# Reshaping a minibinder for phosphoenolpyruvate carboxykinase

Our target is phosphoenolpyruvate carboxykinase from Bacteroidales, possibly just one domain of it. The site is a patch of helices and neighboring loops.

Target sequence: MRNEYFFRVAGLTFSVILPGGLDAETLLPSFRPFRCGECPEGERIFRLLADTRPFADDGKRAELLDESSNDMGHVCLLRIPGGYRTEISYGPMDGGAHLMTVDTAFDDATAFLRVEDPSMGEVLSSMLRILYAQAALGRDAVSVHASCVSLKGRGYLFLGKSGTGKSTHSRQWLEAFPDCRLLNDDNPVLRIEDGMVSVYGTPWSGKTPCYRNERRPVAGIVRLQQSGTNRFTPLEGPEAFAALLPSCSAIRQDIRLHDELCRILIRVTEQVPVGRLECLPDREAAWLCFESLYVRDAKAREVRDGLPENGGL

Starting minibinder, 71 residues: NELTEEEAIEKLIELAELAGDDTELLIAFYHFYKLVREYIKNKGGDDPDDVIKSLKDLYKEFKDYYRDKNK

The two are predicted to dock like this:
Amino acid sequence: MRNEYFFRVAGLTFSVILPGGLDAETLLPSFRPFRCGECPEGERIFRLLADTRPFADDGKRAELLDESSNDMGHVCLLRIPGGYRTEISYGPMDGGAHLMTVDTAFDDATAFLRVEDPSMGEVLSSMLRILYAQAALGRDAVSVHASCVSLKGRGYLFLGKSGTGKSTHSRQWLEAFPDCRLLNDDNPVLRIEDGMVSVYGTPWSGKTPCYRNERRPVAGIVRLQQSGTNRFTPLEGPEAFAALLPSCSAIRQDIRLHDELCRILIRVTEQVPVGRLECLPDREAAWLCFESLYVRDAKAREVRDGLPENGGL
Amino acid sequence: NELTEEEAIEKLIELAELAGDDTELLIAFYHFYKLVREYIKNKGGDDPDDVIKSLKDLYKEFKDYYRDKNK
């Protein structure tokens, strides 16, 4: 007997079918704020069928597209006839990998989970993150490796290479600004809706668990760089695009998905202030960043809304 | 000379993979990408030979940058 569970992230609904004896509340605790009711079949961006039976290799050809290792484990992405396969090993490789196959459209996926692995829930969560990142691109939604805060009803994203600068900088905002809240730490979603750029919290977060089902219009995005001084450099056009793309997820060998990502990012850079922040891990970096983005965001909103620029008070 | 839409797309995929996280290569990729999109959108429009030449020049410039950076 199988149960289907529905989740809505960034306004986009997907479903997970679990075999009898498995429970989404146990396997996916961070997804609880995103749980929703059934949706019409045509409104679901994907369905994942989880199976605990061993993967039956049908001998079809598979091409390795990408392979990576991190603190969580080892991930392989392969191209197969009609779609893709991912192989995920969490921790030591002794017990073998969990596998997922998905069609080219990212509509229907099947996961083959090792029930004896105590990390099965984390693996399932990662599979859903991979599926979401690709399936959401067609709905103008991009998964971003960033830390994100909310301040005065607006979202601010901090990009950078793994680990140390993003969460540290967002913490400085939390300490510097009384009404600042963490929206997501590691995996927010940017989405363009009705010509407006918003950021959403998600069920996927880094070391700081933060699973807010909330949306904020985006006021600014910065790429962080550790430095001995605090300096903000505004980025535009190609430079802004280059600052965003490395933090975003799409299968580069899939021209449709990669093109969707690039189109979205270009539109984001045209509407949202983007910058580079060379920074110390201190509150003055947070003040500099906020002040630099606030002025530019106000100008961007005035141009969009047709209001005259007004520097006087 | 000639450059089919399929060939332009194949080069686009190649450049996306080569650029990785390198800022200067990503900027060069951006310019190539924008021109490919313009070429596909305006097929049969203004002077396609000039657009094709520009695409070939940008591709070569990217590959020269890539080669120089990876010496």
């Amino acid at each position: 007997m199988r149960n289907e569970y529905f989740f809505r992230v960034a306004g986009l609904t997907f479903s997970v079918i679990l075999p009898g004896g498995l429970d989404a509340e146990t396997l996916l605790p961070s997804f609880r704020p995103f749980r929703c009711g059934e949706c019409p079949e045509g409104e679901r961006i994907f369905r994942l069928l989880a199976d605990t039976r061993p993967f039956a290799d049908d001998g079809k050809r598979a091409e390795l597209l990408d392979e990576s290792s991190n603190d969580m484990g080892h991930v392989c992405l392969l191209r197969i006839p009609g779609g893709y396969r991912t192989e995920i090993s969490y921790g030591p490789m002794d017990g073998g990998a969990h596998l997922m196959t998905v069609d080219t459209a990212f509509d229907d996926a099947t996961a083959f989970l090792r029930v004896e692995d105590p990390s099965m829930g984390e693996v399932l969560s990662s599979m859903l993150r991979i599926l979401y990142a690709q399936a959401a691109l067609g709905r103008d939604a991009v998964s971003v490796h960033a830390s994100c805060v909310s301040l005065k009803g607006r979202g601010y994203l901090f990009l950078g290479k793994s680990g140390t600068g993003k969460s540290t900088h967002s913490r400085q905002w939390l300490e510097a600004f009384p009404d600042c809240r963490l929206l997501n730490d590691d995996n927010p979603v940017l989405r363009i809706e009705d010509g407006m750029v918003s950021v959403y919290g998600t069920p996927w977060s880094g070391k700081t668990p933060c699973y807010r089902n909330e949306r904020r219009p985006v006021a600014g995005i910065v790429r962080l760089q550790q430095s001995g001084t605090n300096r903000f450099t505004p980025l535009e056009g190609p430079e802004a695009f280059a600052a965003l793309l490395p933090s975003c997820s799409a299968i580069r060998q899939d021209i449709r998905l990669h093109d969707e990502l690039c189109r979205i990012l270009i539109r984001v850079t045209e509407q949202v202030p983007v910058g580079r922040l060379e920074c110390l891990p201190d509150r003055e970096a947070a003040w500099l960043c906020f002040e630099s983005l606030y002025v530019r965001d106000a100008k961007a909103r005035e141009v969009r809304d047709g209001l005259p620029e007004n520097g006087g008070l | 000379n000639e450059l089919t839409e399929e060939e332009a797309i194949e080069k686009l995929i190649e450049l996306a993979e080569l650029a990785g996280d390198d800022t200067e290569l990503l900027i060069a990729f951006y310019h190539f990408y924008k021109l490919v999109r313009e070429y596909i959108k305006n097929k049969g429009g203004d002077d396609p030979d000039d657009v094709i030449k520009s695409l070939k020049d940008l591709y070569k410039e990217f590959k020269d940058y890539y080669r120089d950076k990876n010496k």

The binder's first helix lies against the target's Arg252, Gln253 and Ile255. Its second covers a largely nonpolar target surface, including Pro238, Phe241, Cys262 and Ile266, beside the charged Asp259 and Arg263. Throughout, three-digit positions belong to the target and lower ones to the binder.

Every structure and every effect on binding here comes from computation, not experiment. We compare each mutant with the template, meaning the best design so far.

## L12A, E17K, D21Y and Y30M

For predicted binding, is this mutant an upgrade or a downgrade?

Result: A large downgrade. In the template, Leu12 touches Ile255, Glu17 hydrogen-bonds to Gln253, Asp21 rests on Pro246, and Tyr30 spreads across Gly237, Pro238, Phe241 and Ile266. The mutant cannot be placed reliably. Trimming Leu12 and removing the Tyr30 ring may cost nonpolar contact, but no swap is isolated.

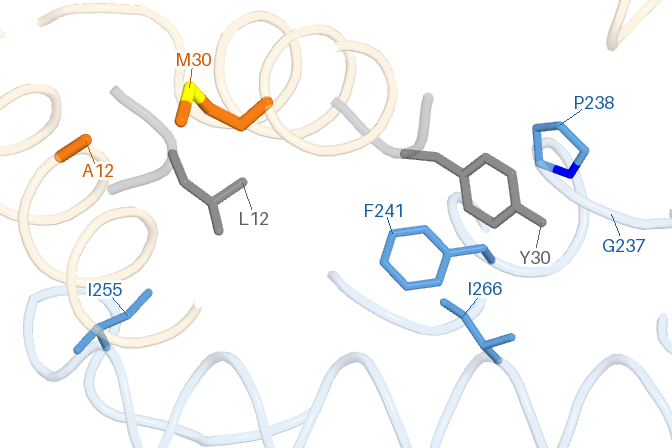
Y30M and L12A are overlaid on the template's pose, old side chains gray and new ones orange, with target Pro238, Phe241, Ile255 and Ile266 in blue. Only one of the repeated predictions is pictured each time, with dashes for its possible hydrogen bonds; the text counts only contacts that most of the models share.

## D21A, F29H, Y33D and R37E

Should these swaps give the target a stronger partner?

Result: No, a far weaker one is predicted. The template's Phe29 and Tyr33 both cover Cys262, while Arg37 forms a salt bridge with Asp259. No dependable complex emerges for the mutant. Plausibly, the new acids at 33 and 37 repel Asp259.

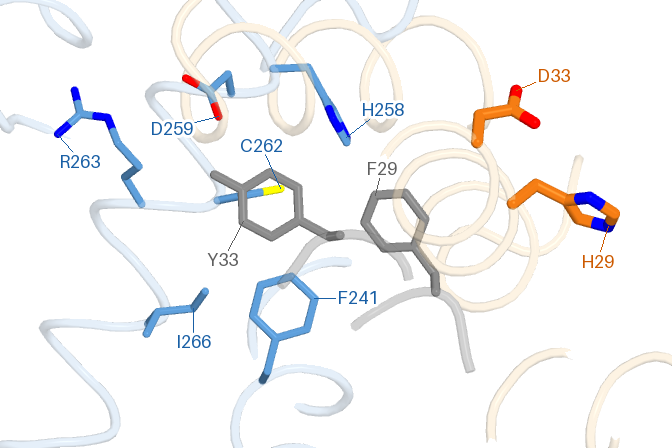
Y33D and F29H are overlaid on the template's pose near target Phe241, His258, Asp259 and Cys262.

## I27P and Y33F

What is the expected effect of this pair on binding?

Result: It is expected to diminish binding greatly. Phe33 keeps tyrosine's packing but lacks the hydroxyl that bonds to Asp259. Pro27 trades Glu239 for Ala242 and may strain its helix, since proline has no backbone NH. The first helix also loses its hydrogen bonds to Arg252 and Gln253.

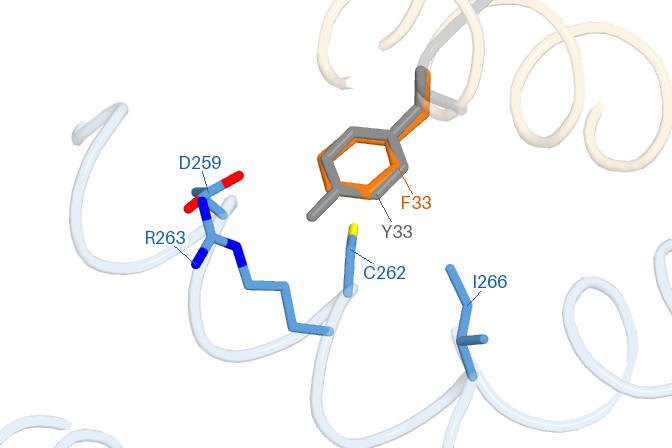
Y33F is shown with target Asp259, Cys262, Arg263 and Ile266.

## D21R, F29W, Y30F and Y33M

Do these swaps upgrade or downgrade modelled binding?

Result: They downgrade it sharply. The binder's aromatic trio over Phe241, Cys262 and Ile266 changes all at once, and a loop charge reverses. Methionine cannot reproduce Tyr33's hydrogen bonds, though without a trustworthy pose the cause stays open.

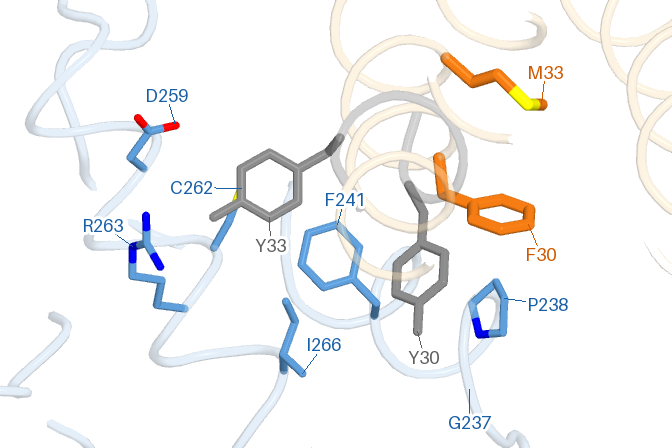
Y30F and Y33M appear beside target Pro238, Phe241, Asp259 and Ile266.

## G20K and R37H

Is this mutant predicted to be a stronger partner than the template?

Result: No, a much weaker one. Gly20 grazes Arg252, whereas Lys20 grazes Pro246. His37 replaces the salt bridge to Asp259 with a hydrogen bond, and the backbone-mediated bonds from Ala16 to Arg252 and Tyr33 to Asp259 disappear. Losing either glycine's flexibility or arginine's reach could be responsible.

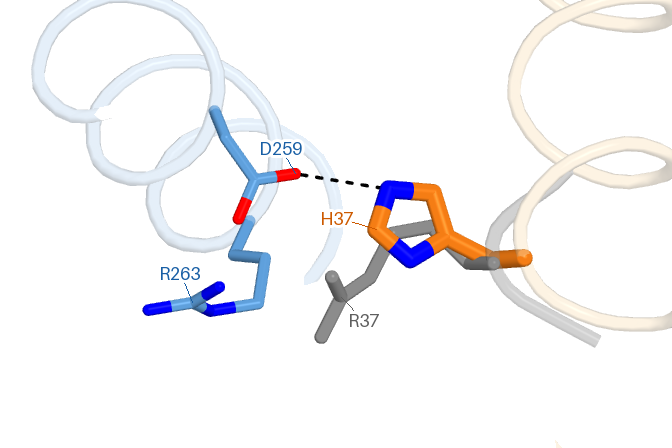
R37H is shown with target Asp259 and Arg263.

## L26V, I27M, F29I and Y33E

What should we expect these swaps to do to binding?

Result: We expect them to diminish it severely. The original residues line the second helix's contact face, from Pro238 across to Ile266, and the mutant's placement is uncertain. Glu33 would bring an acid toward Asp259, a possible source of repulsion.

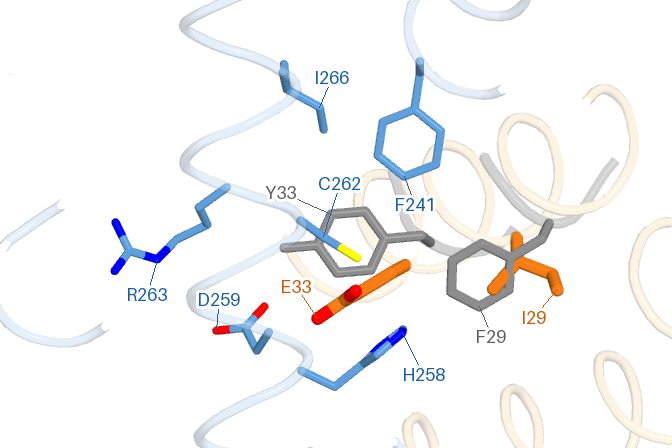
Y33E and F29I are overlaid on the template's pose near target Phe241, His258, Asp259 and Cys262.

## A16I and I27T

Upgrade or downgrade: what is the prediction for this pair?

Result: A downgrade. Ile16 leans on Arg252 and His258 but gives up alanine's backbone hydrogen bond to Arg252, and Glu17 loses Gln253. The smaller Thr27 keeps Pro238 but not Glu239. A greasy side chain at 16 may suit its polar neighbors poorly, though either swap could matter.

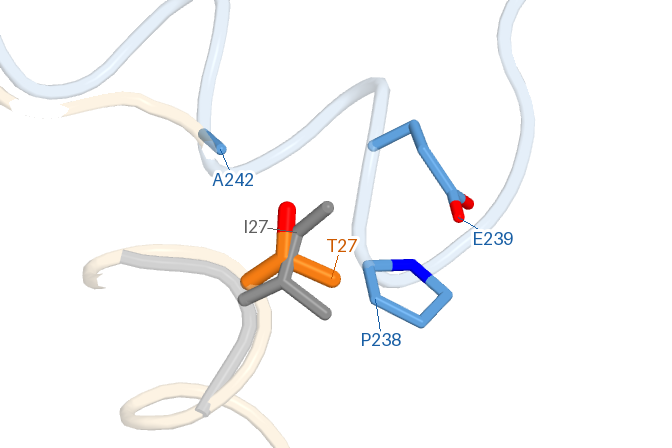
I27T appears beside target Pro238, Glu239 and Ala242.

## A16D and H31Y

Does the target gain a stronger partner from these swaps?

Result: Yes, a stronger one is predicted. Where Ala16 offers a backbone hydrogen bond, Asp16 forms a salt bridge with Arg252 and a hydrogen bond with His258. Tyr31 settles onto Pro238, which His31 only brushes. Elsewhere, Asp21 pairs with Lys161, Ile13 moves from Ile255 to Gln253, and Glu17 lets go of Gln253. Charge matching and ring packing may both contribute. This mutant becomes the template.

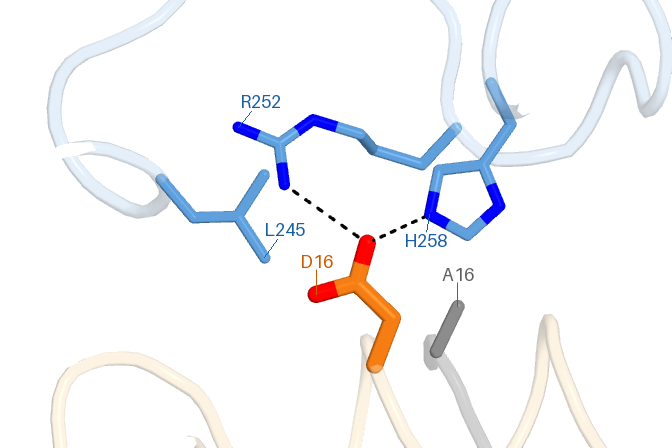
A16D is shown with target Leu245, Arg252 and His258.

## I9N, E17L, F29L and R37Q

How are these swaps expected to affect binding?

Result: They are expected to enhance it. Asn9 keeps the contact with Ile255, and Leu17 reaches Gln253, which Glu17 no longer holds. Gln37 hydrogen-bonds to Arg263, where the template sets arginine against arginine, so it may relieve repulsion. Leu29 merely skims Leu245, surrendering phenylalanine's packing on Phe241, Leu245, His258 and Cys262; whether that swap helps or is simply tolerated, we cannot tell. All four pass into the new template.

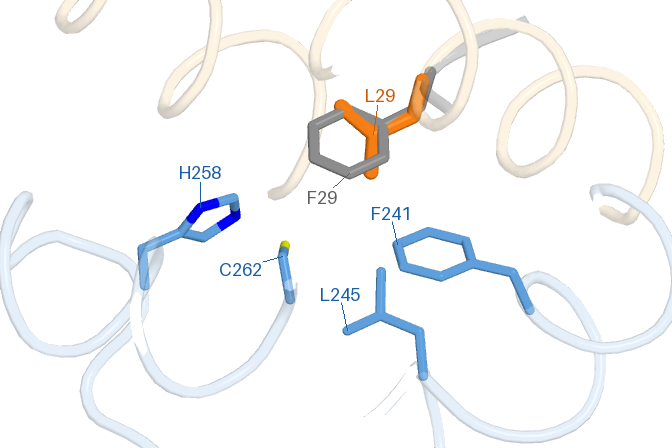
F29L appears among target Phe241, Leu245, His258 and Cys262.

## L12Y, L17R, L26I and I27H

For computed binding, is this a step up or down?

Result: A long step down. Tyr12 adds a hydrogen bond to His258 while Asp16 loses its own, suggesting competition. Arg17 and Ile13 both leave Gln253. Ile26 broadens its nonpolar contact and His27 keeps isoleucine's neighbors, so the visible losses lie mainly along the first helix.

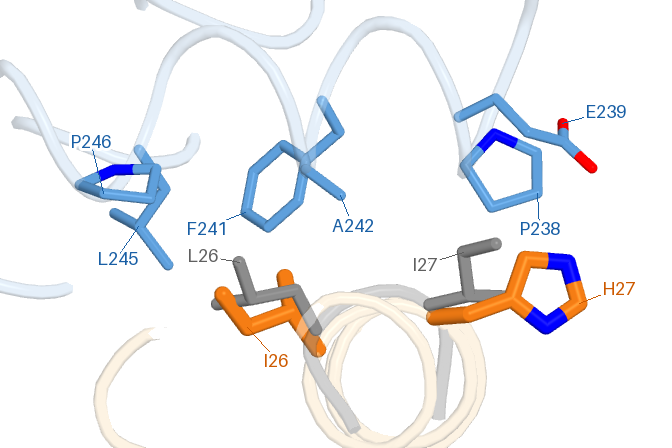
L26I and I27H are shown with target Pro238, Glu239, Phe241 and Pro246.

## L17K, I27D, L29F and Q37K

Would you predict a stronger partner from these swaps?

Result: The prediction is a far weaker one. Phe29 regains its broad packing, and Lys37 exchanges the Arg263 hydrogen bond for a salt bridge with Asp259. But Lys17 abandons Gln253, and Asp27 puts negative charge beside Glu239. Placing charges at these formerly nonpolar positions may outweigh the gains.

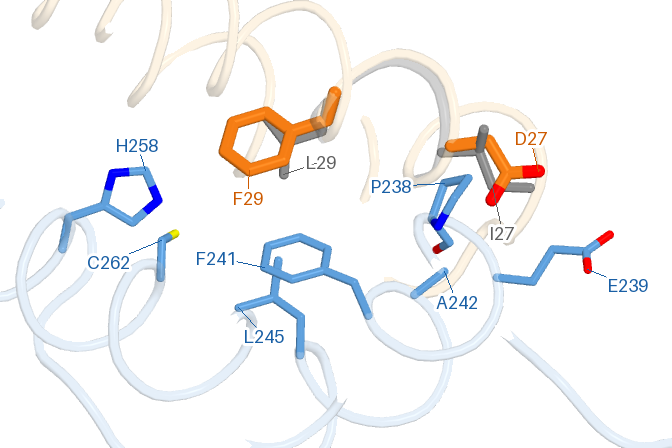
I27D and L29F appear near target Pro238, Glu239, Phe241 and His258.

## E5K and L26I

What effect on binding do we expect here?

Result: Essentially none is expected. Position 5 makes no lasting target contact with either charge. Ile26 adds Phe241 and Leu245 to leucine's neighbors, Ala242 and Pro246, so touching more residues need not improve a design. The template stays.

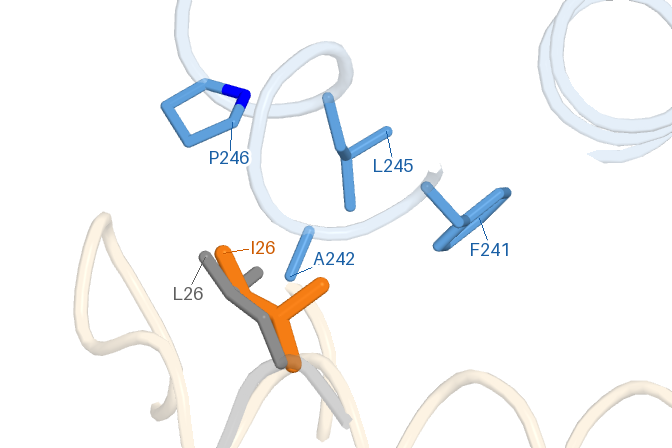
L26I is shown with target Phe241, Ala242, Leu245 and Pro246.

## Y33F and E38A

Is this pair a predicted upgrade or downgrade?

Result: A large downgrade. Phe33 still lies against Asp259, Cys262 and Ile266 and adds Arg263, but the hydrogen bond to Asp259 is gone. Neither Glu38 nor Ala38 steadily touches the target. The missing hydroxyl is therefore the likelier cause, although an indirect effect of E38A remains possible.

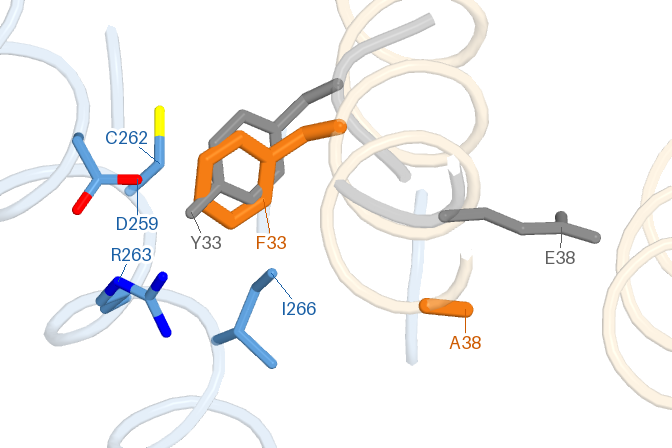
Y33F and E38A appear with target Asp259, Cys262, Arg263 and Ile266.

## D16S, L26I, Y33F and G45S

As modelled, is this a stronger partner than the template?

Result: No, a much weaker one. Ser16 hydrogen-bonds to Arg252 and His258 but cannot form aspartate's salt bridge. Ile26 again spreads its contacts, and position 45 stays off the interface. Phe33 again forfeits the Asp259 hydrogen bond, making it our leading suspect.

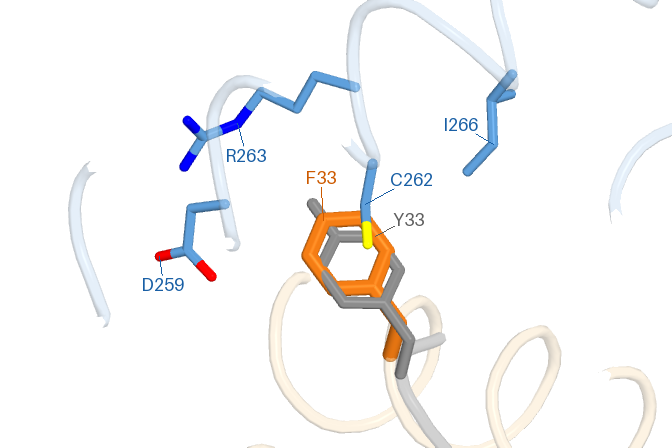
Y33F is drawn beside target Asp259, Cys262, Arg263 and Ile266.

## L12Q, D16N, L26M and Q37H

In short, what is the expected effect of these swaps?

Result: Binding is expected to fall steeply. In the template, these positions engage His258, Arg252, Pro246 and Arg263. Asn16 removes a charge and Gln12 makes a nonpolar contact polar, but the mutant has no convincing placement, so its contacts cannot explain the drop.

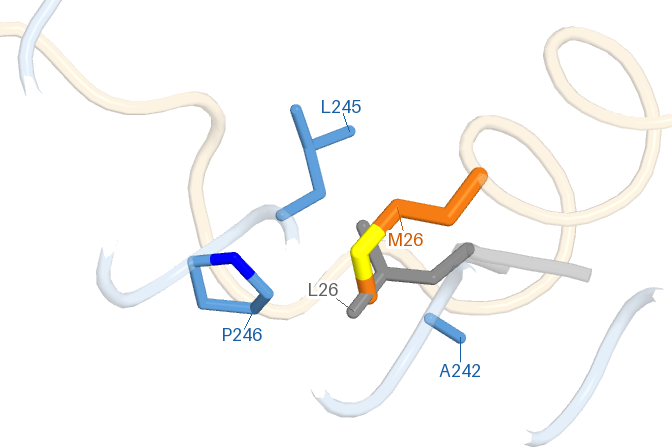
L26M is shown with target Ala242, Leu245 and Pro246.

## N9K, D16S, L17V and D47V

Is this mutant an upgrade or a downgrade in predicted binding?

Result: Neither; a sideways move. Lys9 retains Ile255, Val17 retains Gln253, and position 47 makes no regular contact. Ser16 replaces the salt bridge with hydrogen bonds to Arg252, through side chain and backbone, and still bonds to His258. That suggests a charge at 16 is dispensable here. We keep the template.

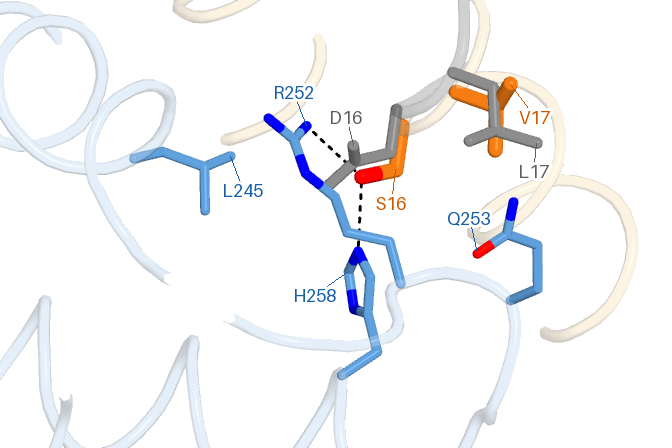
D16S and L17V appear beside target Leu245, Arg252, Gln253 and His258.

## N9S, L12Q, I27V and K34R

Do these swaps offer the target a stronger partner?

Result: No, a far weaker one is predicted. In the template, Asn9 meets Ile255, Leu12 meets His258, Ile27 covers Pro238 and Glu239, and Lys34 just reaches Ile266. The mutant's position is too uncertain to interpret. Both mutants carrying L12Q fare this way, which casts suspicion on it without isolating it.

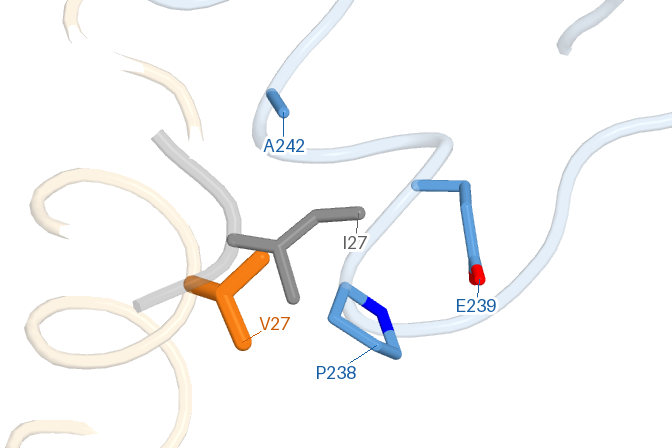
I27V is shown with target Pro238, Glu239 and Ala242.

## What does this target want?

The best design overall carries I9N, A16D, E17L, F29L, H31Y and R37Q. It is predicted to bind better than the start, with a confidently modelled interface.

Final sequence: NELTEEEANEKLIELDLLAGDDTELLIALYYFYKLVQEYIKNKGGDDPDDVIKSLKDLYKEFKDYYRDKNK

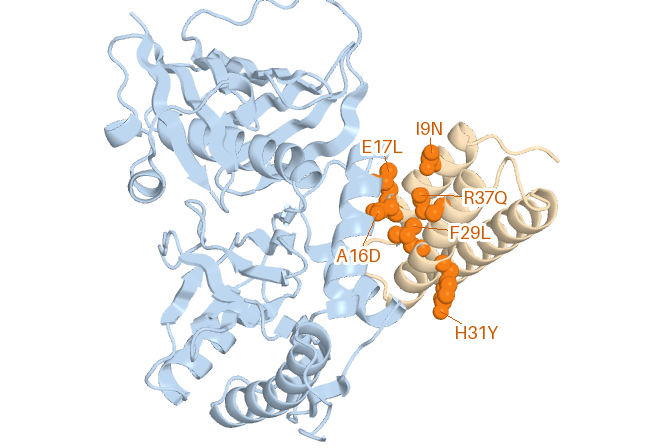
The whole complex shows the target in pale blue and the binder in pale orange, with side chains that differ from the start as orange spheres.

On the binder's second helix, the predictions favor tyrosine at 33, its ring on Cys262 and Ile266 and its hydroxyl bonded to Asp259. Every mutant replacing it fares far worse, though always alongside other swaps. Around it, they favor leucine or isoleucine at 26, isoleucine at 27 and tyrosines at 30 and 31 over the target's nonpolar patch, with a neutral glutamine at 37 facing Arg263. Position 29 need not be aromatic.

On the first helix, they favor a small hydrogen-bonding residue at 16, aspartate or in some settings serine, to engage Arg252 and His258. Aliphatic residues at 12, 13 and 17 cover His258, Ile255 and Gln253, while position 9 tolerates variety. In the loop, Asp21 pairs with Lys161.

The predictions discourage acids facing Glu239 or Asp259, positive charge at 17, proline within the second helix and replacement of Leu12. Because the swaps come in groups, each of these preferences remains an inference.